# Shaping a minibinder against a YceI-like protein

The target is a lipid/polyisoprenoid-binding YceI-like domain-containing protein from *Tenacibaculum*: MKKIIPLMLVFLSAFQIHSQKLTQDVSKTTVVFKIKYFGSYVDALFTKVDIDGNFDQKDLESSFLNATIDVNSFDTNNSYRDKILSEDYFDVKNHPTITLKSTEIEKVAVNLYNLKADLNIKGTTKSVTLPLIVSENGNKISIKSGFTIDRLDYKVGKSSFLLSRKVITNVNFLAVK

The starting design is a minibinder of 63 residues: MNVEDFYSKSLEFMRKVYAAKGEVSPDDLREFFKFSVAENPDKKEELYKLFLEAIEEFKKERQ

This is the structural model for those sequences.
């Protein structure tokens, strides 16, 4: 009987220390966006995205999401256009990465959160608030976000009649806890 | 856009820009042509000739 009590205390302590670090599923993580060109949408994506984070809905203060995007992975399914955009718009030689660093995660509703983060594009950092839709199933977590960016806020290209300022962005992040 | 439609699309572009802004700038023309070549990179010289013809026609419309 005396040994049962110490053993139960050890088990309770071990369960309280568990970390919820995310292991990204690279093949199912996507950053896609749309921009209007002469009245029609052009689809684009980044094919190399690294997302690092920890997510515990019971401890949002210790939770974070950080992303690094390889700008050279930019893909509009046209290598000529990709070169123009990477070199002339993104200035990829001097700004090879886009980064997002979370500053706060706030619960809004069931499965819905606000991510406050610092978004750096082409050397310009802006504070953003992005909606997160979070689904958990066993040890798998899906985080989705849809939002619009104004490319001129980050000096990505110039004002243009042809190319819209608004960039419609959709992120799908799949990971294992 | 395909090469067959490029002349008419170039005029449409210039007319729309002029209607909206009261002018068609060199930057407007350069950007339109640059992205048009990207869609048909092996046709650059043919596209350029058509673009110059469209610019000439647009200029005549304004006289």
């Amino acid at each position: 009987m005396k040994k049962i009590i110490p053993l139960m205390l050890v088990f309770l302590s071990a369960f309280q220390i568990h970390s919820q670090k995310l292991t990204q599923d690279v093949s199912k993580t996507t950053v896609v966006f749309k921009i209007k060109y002469f009245g029609s949408y052009v689809d684009a994506l980044f094919t190399k995205v690294d997302i690092d984070g920890n997510f515990d809905q019971k401890d949002l203060e210790s939770s974070f999401l950080n992303a690094t995007i390889d700008v050279n992975s930019f893909d509009t399914n046209n290598s000529y256009r990709d070169k123009i955009l990477s070199e002339d718009y993104f200035d990829v030689k001097n700004h090879p990465t886009i980064t997002l660093k979370s500053t706060e995660i706030e619960k809004v509703a069931v499965n819905l959160y606000n991510l406050k983060a610092d978004l750096n594009i082409k050397g310009t950092t802006k504070s953003v608030t992005l909606p997160l839709i979070v689904s958990e199933n066993g040890n798998k977590i899906s985080i989705k976000s849809g939002f619009t960016i104004d490319r001129l806020d980050y000096k990505v290209g110039k004002s243009s009649f042809l190319l819209s300022r608004k960039v419609i962005t959709n992120v799908n992040f799949l990971a294992v806890k | 856009m395909n090469v067959e439609d490029f002349y008419s699309k170039s005029l449409e572009f210039m007319r729309k820009v002029y209607a909206a802004k009261g002018e068609v700038s060199p930057d407007d023309l350069r950007e339109f042509f640059k992205f048009s070549v990207a869609e048909n990179p092996d046709k650059k010289e043919e596209l350029y000739k058509l673009f110059l013809e469209a610019i000439e026609e647009f200029k005549k419309e304004r006289q």

The target's site has two parts. One consists of Tyr37 on a strand and the loop residues Phe38 and Lys158 through Leu163, among them the hydrophobic Phe161 and Leu162. The other is a helical surface near Asn78, bearing Tyr80, Arg81, Ile84, Leu85, Asp88 and Tyr89. The binder's first helix lies against the loops, while its second spans both parts.

Every structure and effect on binding here is computed rather than measured. Each change is made to the best design so far, which we call the working design.

## Glu12Tyr

Glu12, on the binder's first helix, only grazes the target's Phe38. If we make Glu12Tyr, would you expect a stronger or weaker binder?

Neither, as predicted binding is comparable to before. The tyrosine does rest against Phe38, but the added contact apparently brings no net benefit, and Glu12 stays.

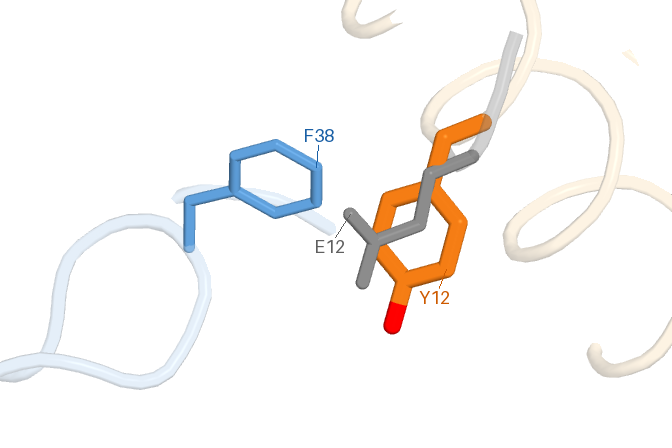
Glu12Tyr beside the target's Phe38, with the old side chain in gray, the new one in orange and the target in blue. In every panel, a dashed line is a polar contact in that particular model; some don't hold up in repeat predictions, and the text doesn't count them.

## Val17Ser

Further along that helix, Val17 leans on the target's Phe161. What do you predict Val17Ser does to target engagement?

Probably nothing. Serine still touches Phe161, which suggests that this contact does not need valine's hydrophobic bulk. The working design is unchanged.

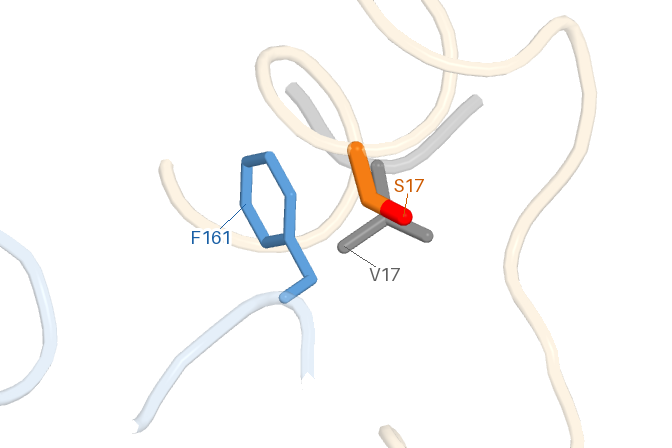
Val17Ser beside the target's Phe161.

## Lys9Arg

The binder's Lys9, also on the first helix, hardly reaches the target's Phe38. Up, down or flat: where does Lys9Arg take predicted binding?

Up, and Arg9 joins the working design. Arginine settles against Phe38. Since the charge is the same, the likely advantage is its broad, flat guanidinium group, which suits an aromatic neighbor.

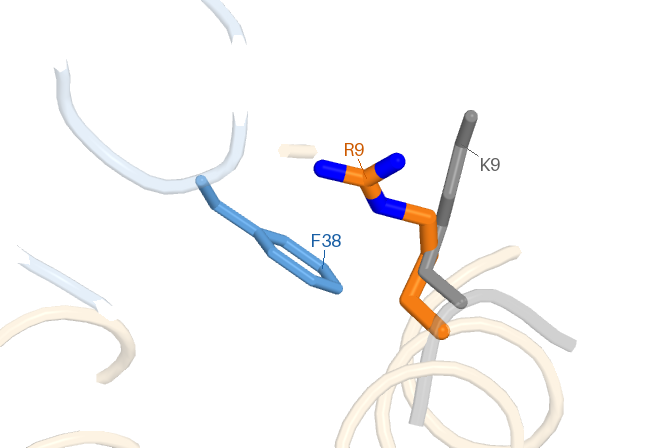
Lys9Arg beside the target's Phe38.

## Lys16Leu

Lys16 of the first helix lies against the target's Phe161. Is the Lys16Leu variant predicted to bind more strongly than the working design?

No, more weakly, so we keep lysine. The variant cannot be placed reliably on the target, leaving no contacts to explain why a hydrophobic residue fares poorly beside an aromatic ring.

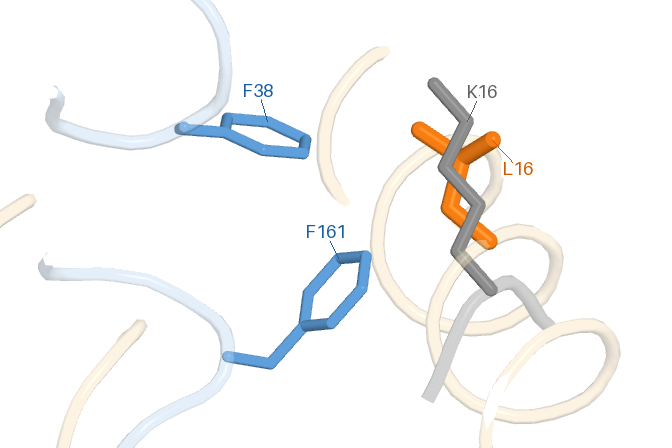
Lys16Leu with the target's Phe38 and Phe161.

## Lys16Arg

Suppose that same lysine beside the target's Phe161 becomes arginine. Would you call the result a stronger or weaker binder?

Neither, according to the prediction. Arg16 reaches the target's Phe38 as well as Phe161, but once again an extra contact does not amount to an improvement. Lys16 remains.

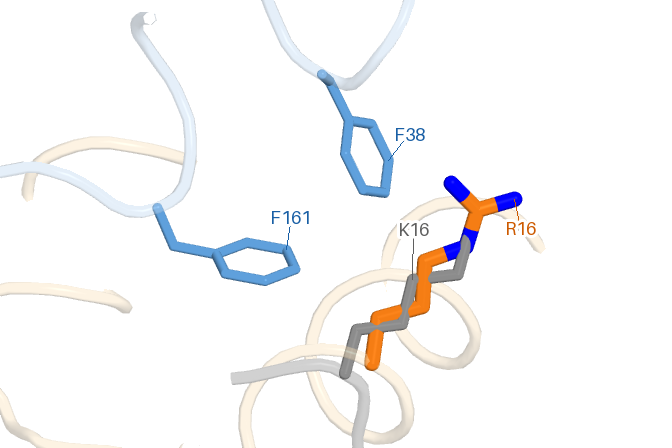
Lys16Arg with the target's Phe38 and Phe161.

## Glu31Ser/Phe32Leu

On the binder's second helix, Glu31 hydrogen-bonds to the target's Tyr89 and Ser160 and touches its Leu162, while Phe32 sits against the target's Phe38 and Leu162. What do you predict for engagement with Glu31Ser/Phe32Leu?

Probably far weaker engagement, and the pair is dropped. No dependable bound structure emerges. Serine may be too short for those hydrogen bonds, and leucine may fill the ring's space poorly, but this design cannot separate the two effects.

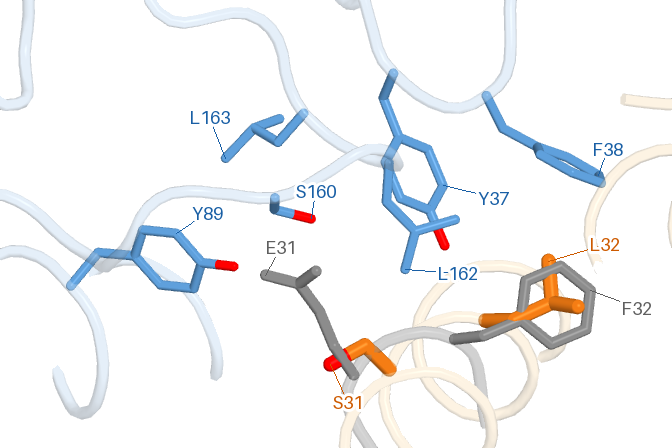
Glu31Ser/Phe32Leu among the target's Tyr37, Phe38, Tyr89, Ser160, Leu162 and Leu163.

## Lys16Gly

Lys16Gly removes a binder side chain that rests on the target's Phe161. Does predicted binding go up, go down or stay flat?

It stays flat, and the working design stands. Glycine makes only glancing contact with Phe161, so the lysine's packing probably contributes little.

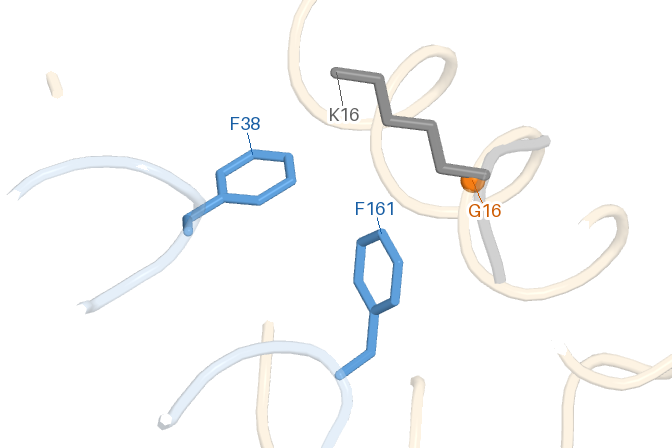
Lys16Gly with the target's Phe38 and Phe161.

## Arg9Lys/Phe35Val

The binder's Arg9 touches the target's Phe38, and Phe35 on the second helix nestles among the target's Tyr37, Arg81, Ile84, Leu85, Tyr89 and Leu163. Should we expect Arg9Lys/Phe35Val to bind more strongly than the working design?

No, it is predicted to be far weaker, with no trustworthy placement, and neither change is kept. Returning to lysine undoes an earlier gain. The size of the drop suggests that valine also leaves the pocket underfilled, though that change is not tested alone.

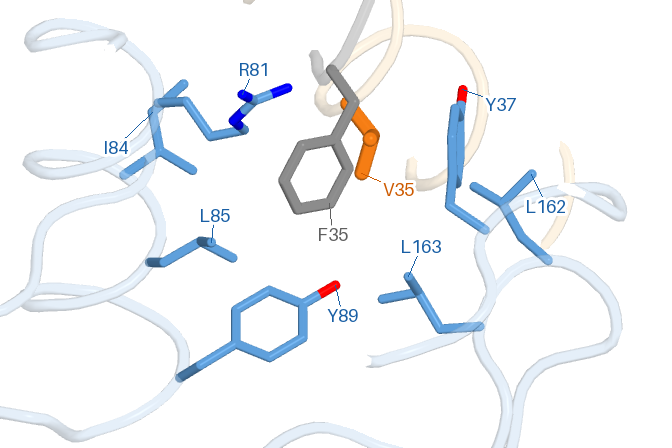
Phe35Val among the target's Tyr37, Arg81, Ile84, Leu85, Tyr89, Leu162 and Leu163.

## Phe13Leu/Lys16Ser

On the first helix, Phe13 contacts the target's Phe38, Phe161 and Leu162, and Lys16 shares the contact with Phe161. With Phe13Leu/Lys16Ser, would you expect a stronger or weaker binder?

Stronger, the prediction says, and both changes are carried forward. Leu13 keeps Phe38 and Leu162 but leaves Phe161, which Ser16 still touches. The binder's Glu31 also loses contact with Leu162. Smaller side chains may let the helix sit more comfortably, although the pair alone cannot tell us which change matters.

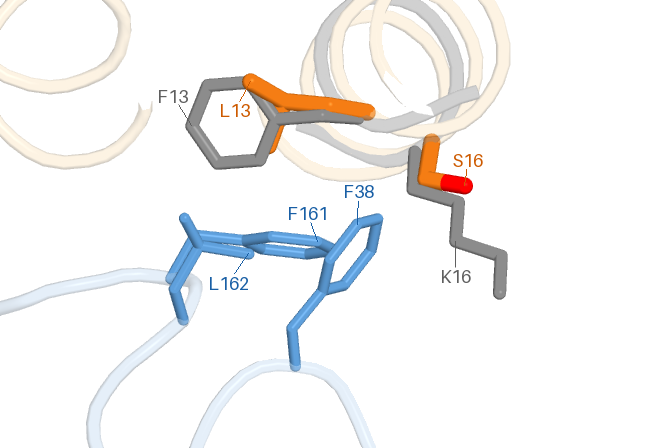
Phe13Leu/Lys16Ser with the target's Phe38, Phe161 and Leu162.

## Leu13Phe

The binder's Leu13 now rests on the target's Phe38 and Leu162. What do you predict for engagement if Leu13Phe restores the ring while Ser16 stays?

Probably weaker engagement, so leucine is retained. The ring regains the target's Phe161, and the binder's Glu31 regains Leu162, so lost contacts are not the explanation. This comparison isolates position 13: alongside Ser16, leucine is favored, perhaps because it fits the loops with less crowding.

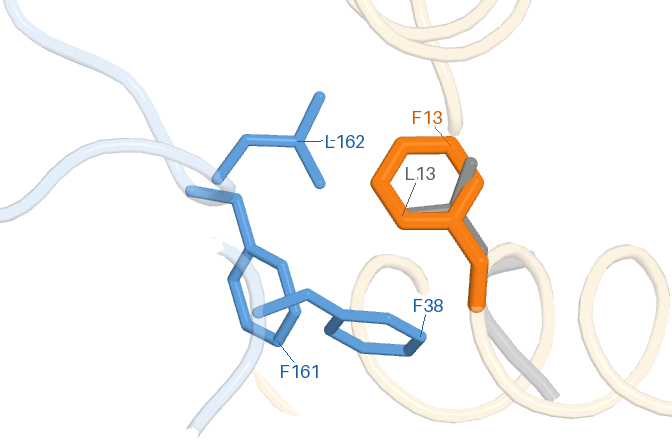
Leu13Phe with the target's Phe38, Phe161 and Leu162.

## Phe32Arg

Back on the second helix, Phe32 presses against the target's Phe38 and Leu162. Up, down or flat: how does Phe32Arg affect predicted binding?

Down, by a long way, and Phe32 stays. The variant has no reliable bound arrangement. A plausible reason is the cost of putting a charge against two hydrophobic side chains.

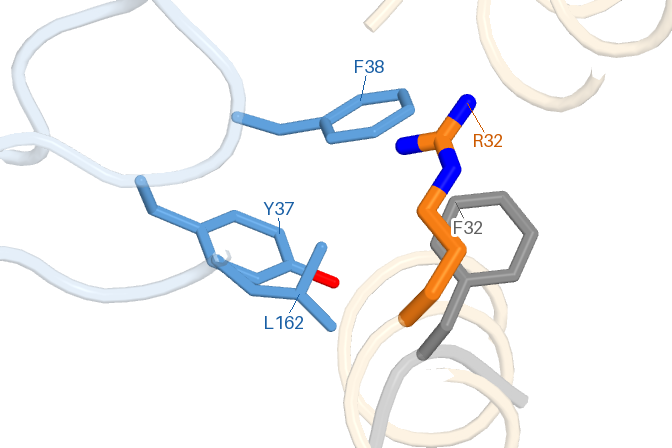
Phe32Arg with the target's Tyr37, Phe38 and Leu162.

## Phe32Arg/Glu39Gln

Now combine that change beside the target's Phe38 and Leu162 with one at Glu39, a second-helix residue that forms a salt bridge with the target's Arg81. Is Phe32Arg/Glu39Gln a stronger predicted binder than the working design?

No, far weaker, and it is set aside. Its position on the target is again uncertain. Glutamine cannot keep the salt bridge, but Phe32Arg is so damaging alone that we cannot judge what the bridge is worth.

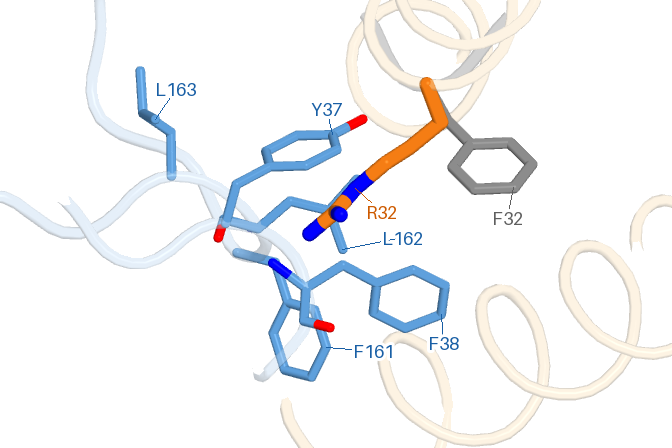
Phe32Arg, with the variant laid onto the earlier design's pose, beside the target's Tyr37, Phe38, Phe161, Leu162 and Leu163.

## Ser16Val

The binder's Ser16 touches the target's Phe161. If we make Ser16Val, would you call the result stronger or weaker?

Much weaker in the prediction, with no convincing complex, so serine stays. Valine's branching suits helices poorly, but glycine is also a poor helix former and is tolerated in an earlier design. Taken with leucine's result, this suggests that the position disfavors hydrophobic side chains.

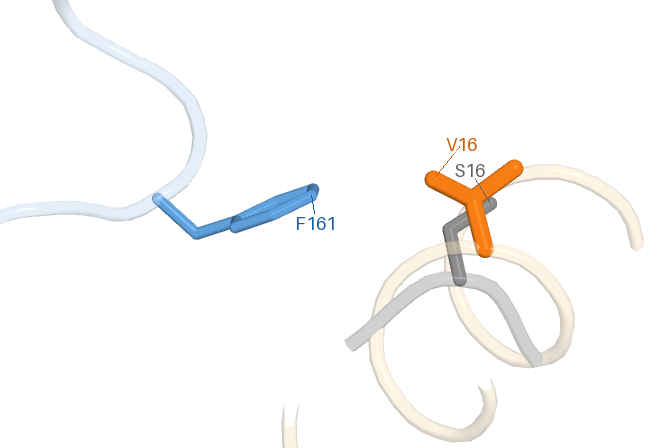
Ser16Val beside the target's Phe161.

## Val17Ala

Next door, the binder's Val17 still leans on the target's Phe161. What consequence do you predict for Val17Ala?

Probably much stronger engagement, and Ala17 enters the working design. Alanine keeps the contact, the binder's Leu13 and Lys21 now reach Phe161 too, and its Asp28 hydrogen-bonds to that residue's backbone. Trimming valine seems to let the target loop settle closer. Serine is also small yet gives no gain in the starting design, so alanine's nonpolar, helix-favoring character or the intervening changes may matter as well.

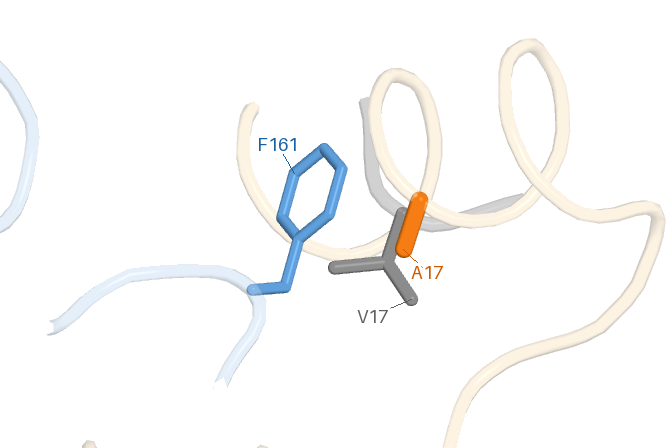
Val17Ala beside the target's Phe161.

## Phe35Tyr

The binder's Phe35 is surrounded by the target's Tyr37, Arg81, Ile84, Leu85 and Tyr89. Phe35Tyr adds a hydroxyl to its ring. Is predicted binding up, down or flat?

Sharply down, and phenylalanine is kept. Tyrosine gains a hydrogen bond to Tyr89 but loses Arg81 and Ile84. Elsewhere, the binder's Glu31 picks up the target's Leu162, while the binder's Ala20 parts from the target's Phe161. The hydroxyl probably shifts the ring in a snug pocket, at a cost the new bond cannot repay.

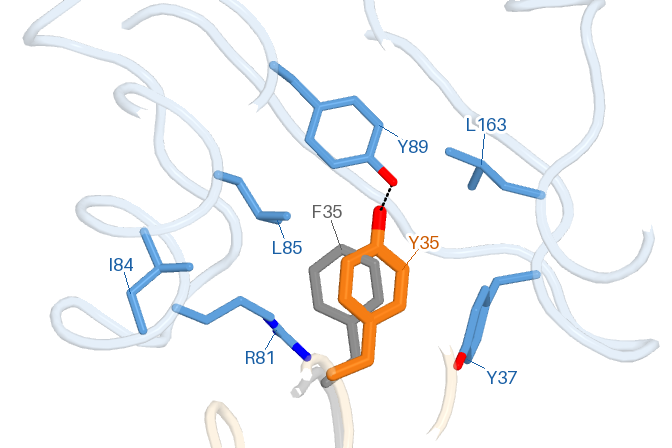
Phe35Tyr among the target's Tyr37, Arg81, Ile84, Leu85, Tyr89 and Leu163.

## Phe32Leu

Consider Phe32Leu on its own, where the binder meets the target's Phe38 and Leu162. Is this variant expected to bind more strongly than the working design?

No, far more weakly, and Phe32 remains. Even with the binder's Glu31 intact, no dependable placement is found. Hydrophobicity alone appears insufficient here, which points to the ring's size and flat shape.

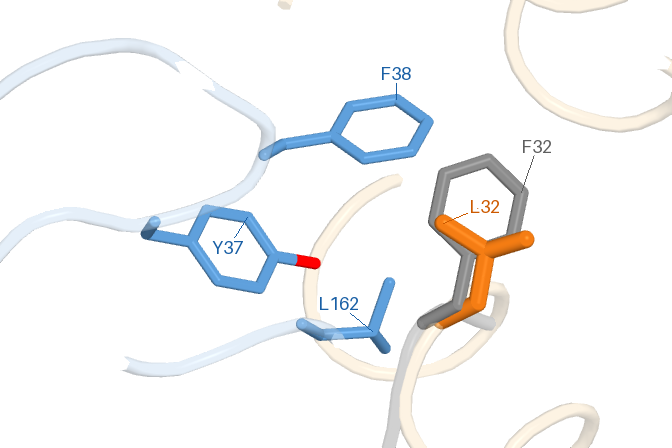
Phe32Leu with the target's Tyr37, Phe38 and Leu162.

## Leu13Ile/Ser16Met

The binder's Leu13 contacts the target's Phe38, Phe161 and Leu162, with Ser16 also against Phe161. What do you predict for engagement with Leu13Ile/Ser16Met?

Probably much weaker engagement, and the pair is not adopted. Ile13 loses Phe161, while Met16 keeps it. The binder's Glu31 gains the target's Tyr37, but the target's Phe38 loses a backbone hydrogen bond from the binder's Arg9 and its contact with Glu12. The first helix may have shifted, and either change could be responsible.

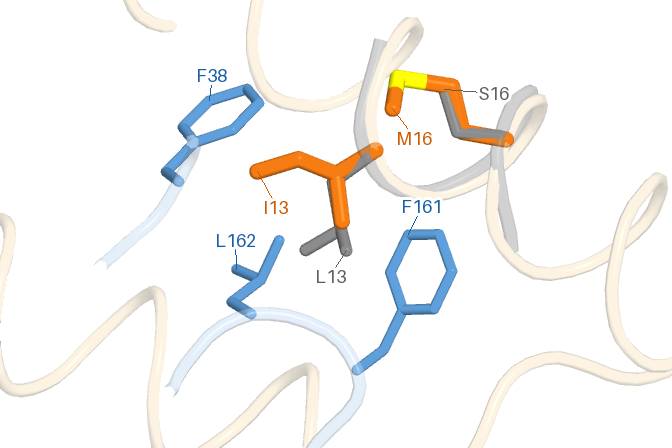
Leu13Ile/Ser16Met with the target's Phe38, Phe161 and Leu162.

## Lys9Arg/Phe13Leu/Lys16Ser/Val17Ala

The best design overall carries these four changes and is predicted to bind far better than the start, with a confidently modelled interface.

Its sequence is: MNVEDFYSRSLELMRSAYAAKGEVSPDDLREFFKFSVAENPDKKEELYKLFLEAIEEFKKERQ

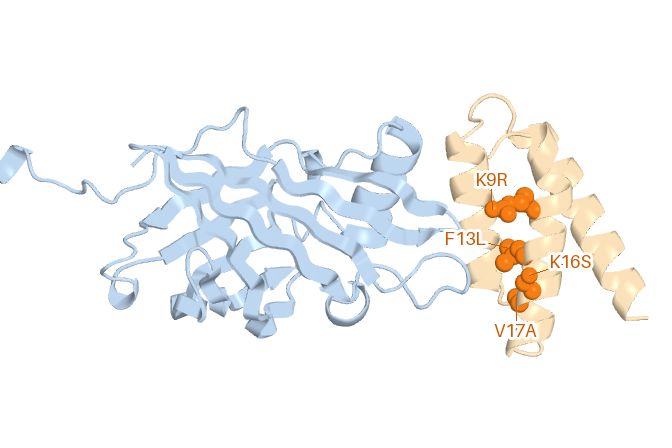
The whole final complex, with the target in pale blue, the binder in pale orange and the side chains that differ from the start as orange spheres.

So what does this target want from a binder? On the second helix, the predictions favor two phenylalanines: Phe32 against the target's Phe38 and Leu162, and Phe35 in the pocket between the target's Tyr37 and its helical surface. Around them, the binder's Glu31 hydrogen-bonds to the target's Tyr89 and Ser160, and the binder's Asp27, Lys34 and Glu39 form salt bridges with the target's Lys158, Asp88 and Arg81, respectively. None of these polar residues is tested alone.

On the first helix, the predictions favor arginine at position 9 beside the target's Phe38, leucine at 13, and alanine at 17, where it seems to leave room for the target's Phe161. Position 16 accepts polar side chains or glycine.

They disfavor hydrophobic side chains at 16, leucine or arginine at 32, and tyrosine or probably valine at 35. The preferred binder keeps its phenylalanine anchors on the second helix and offers compact side chains where the first helix meets the target's Phe161.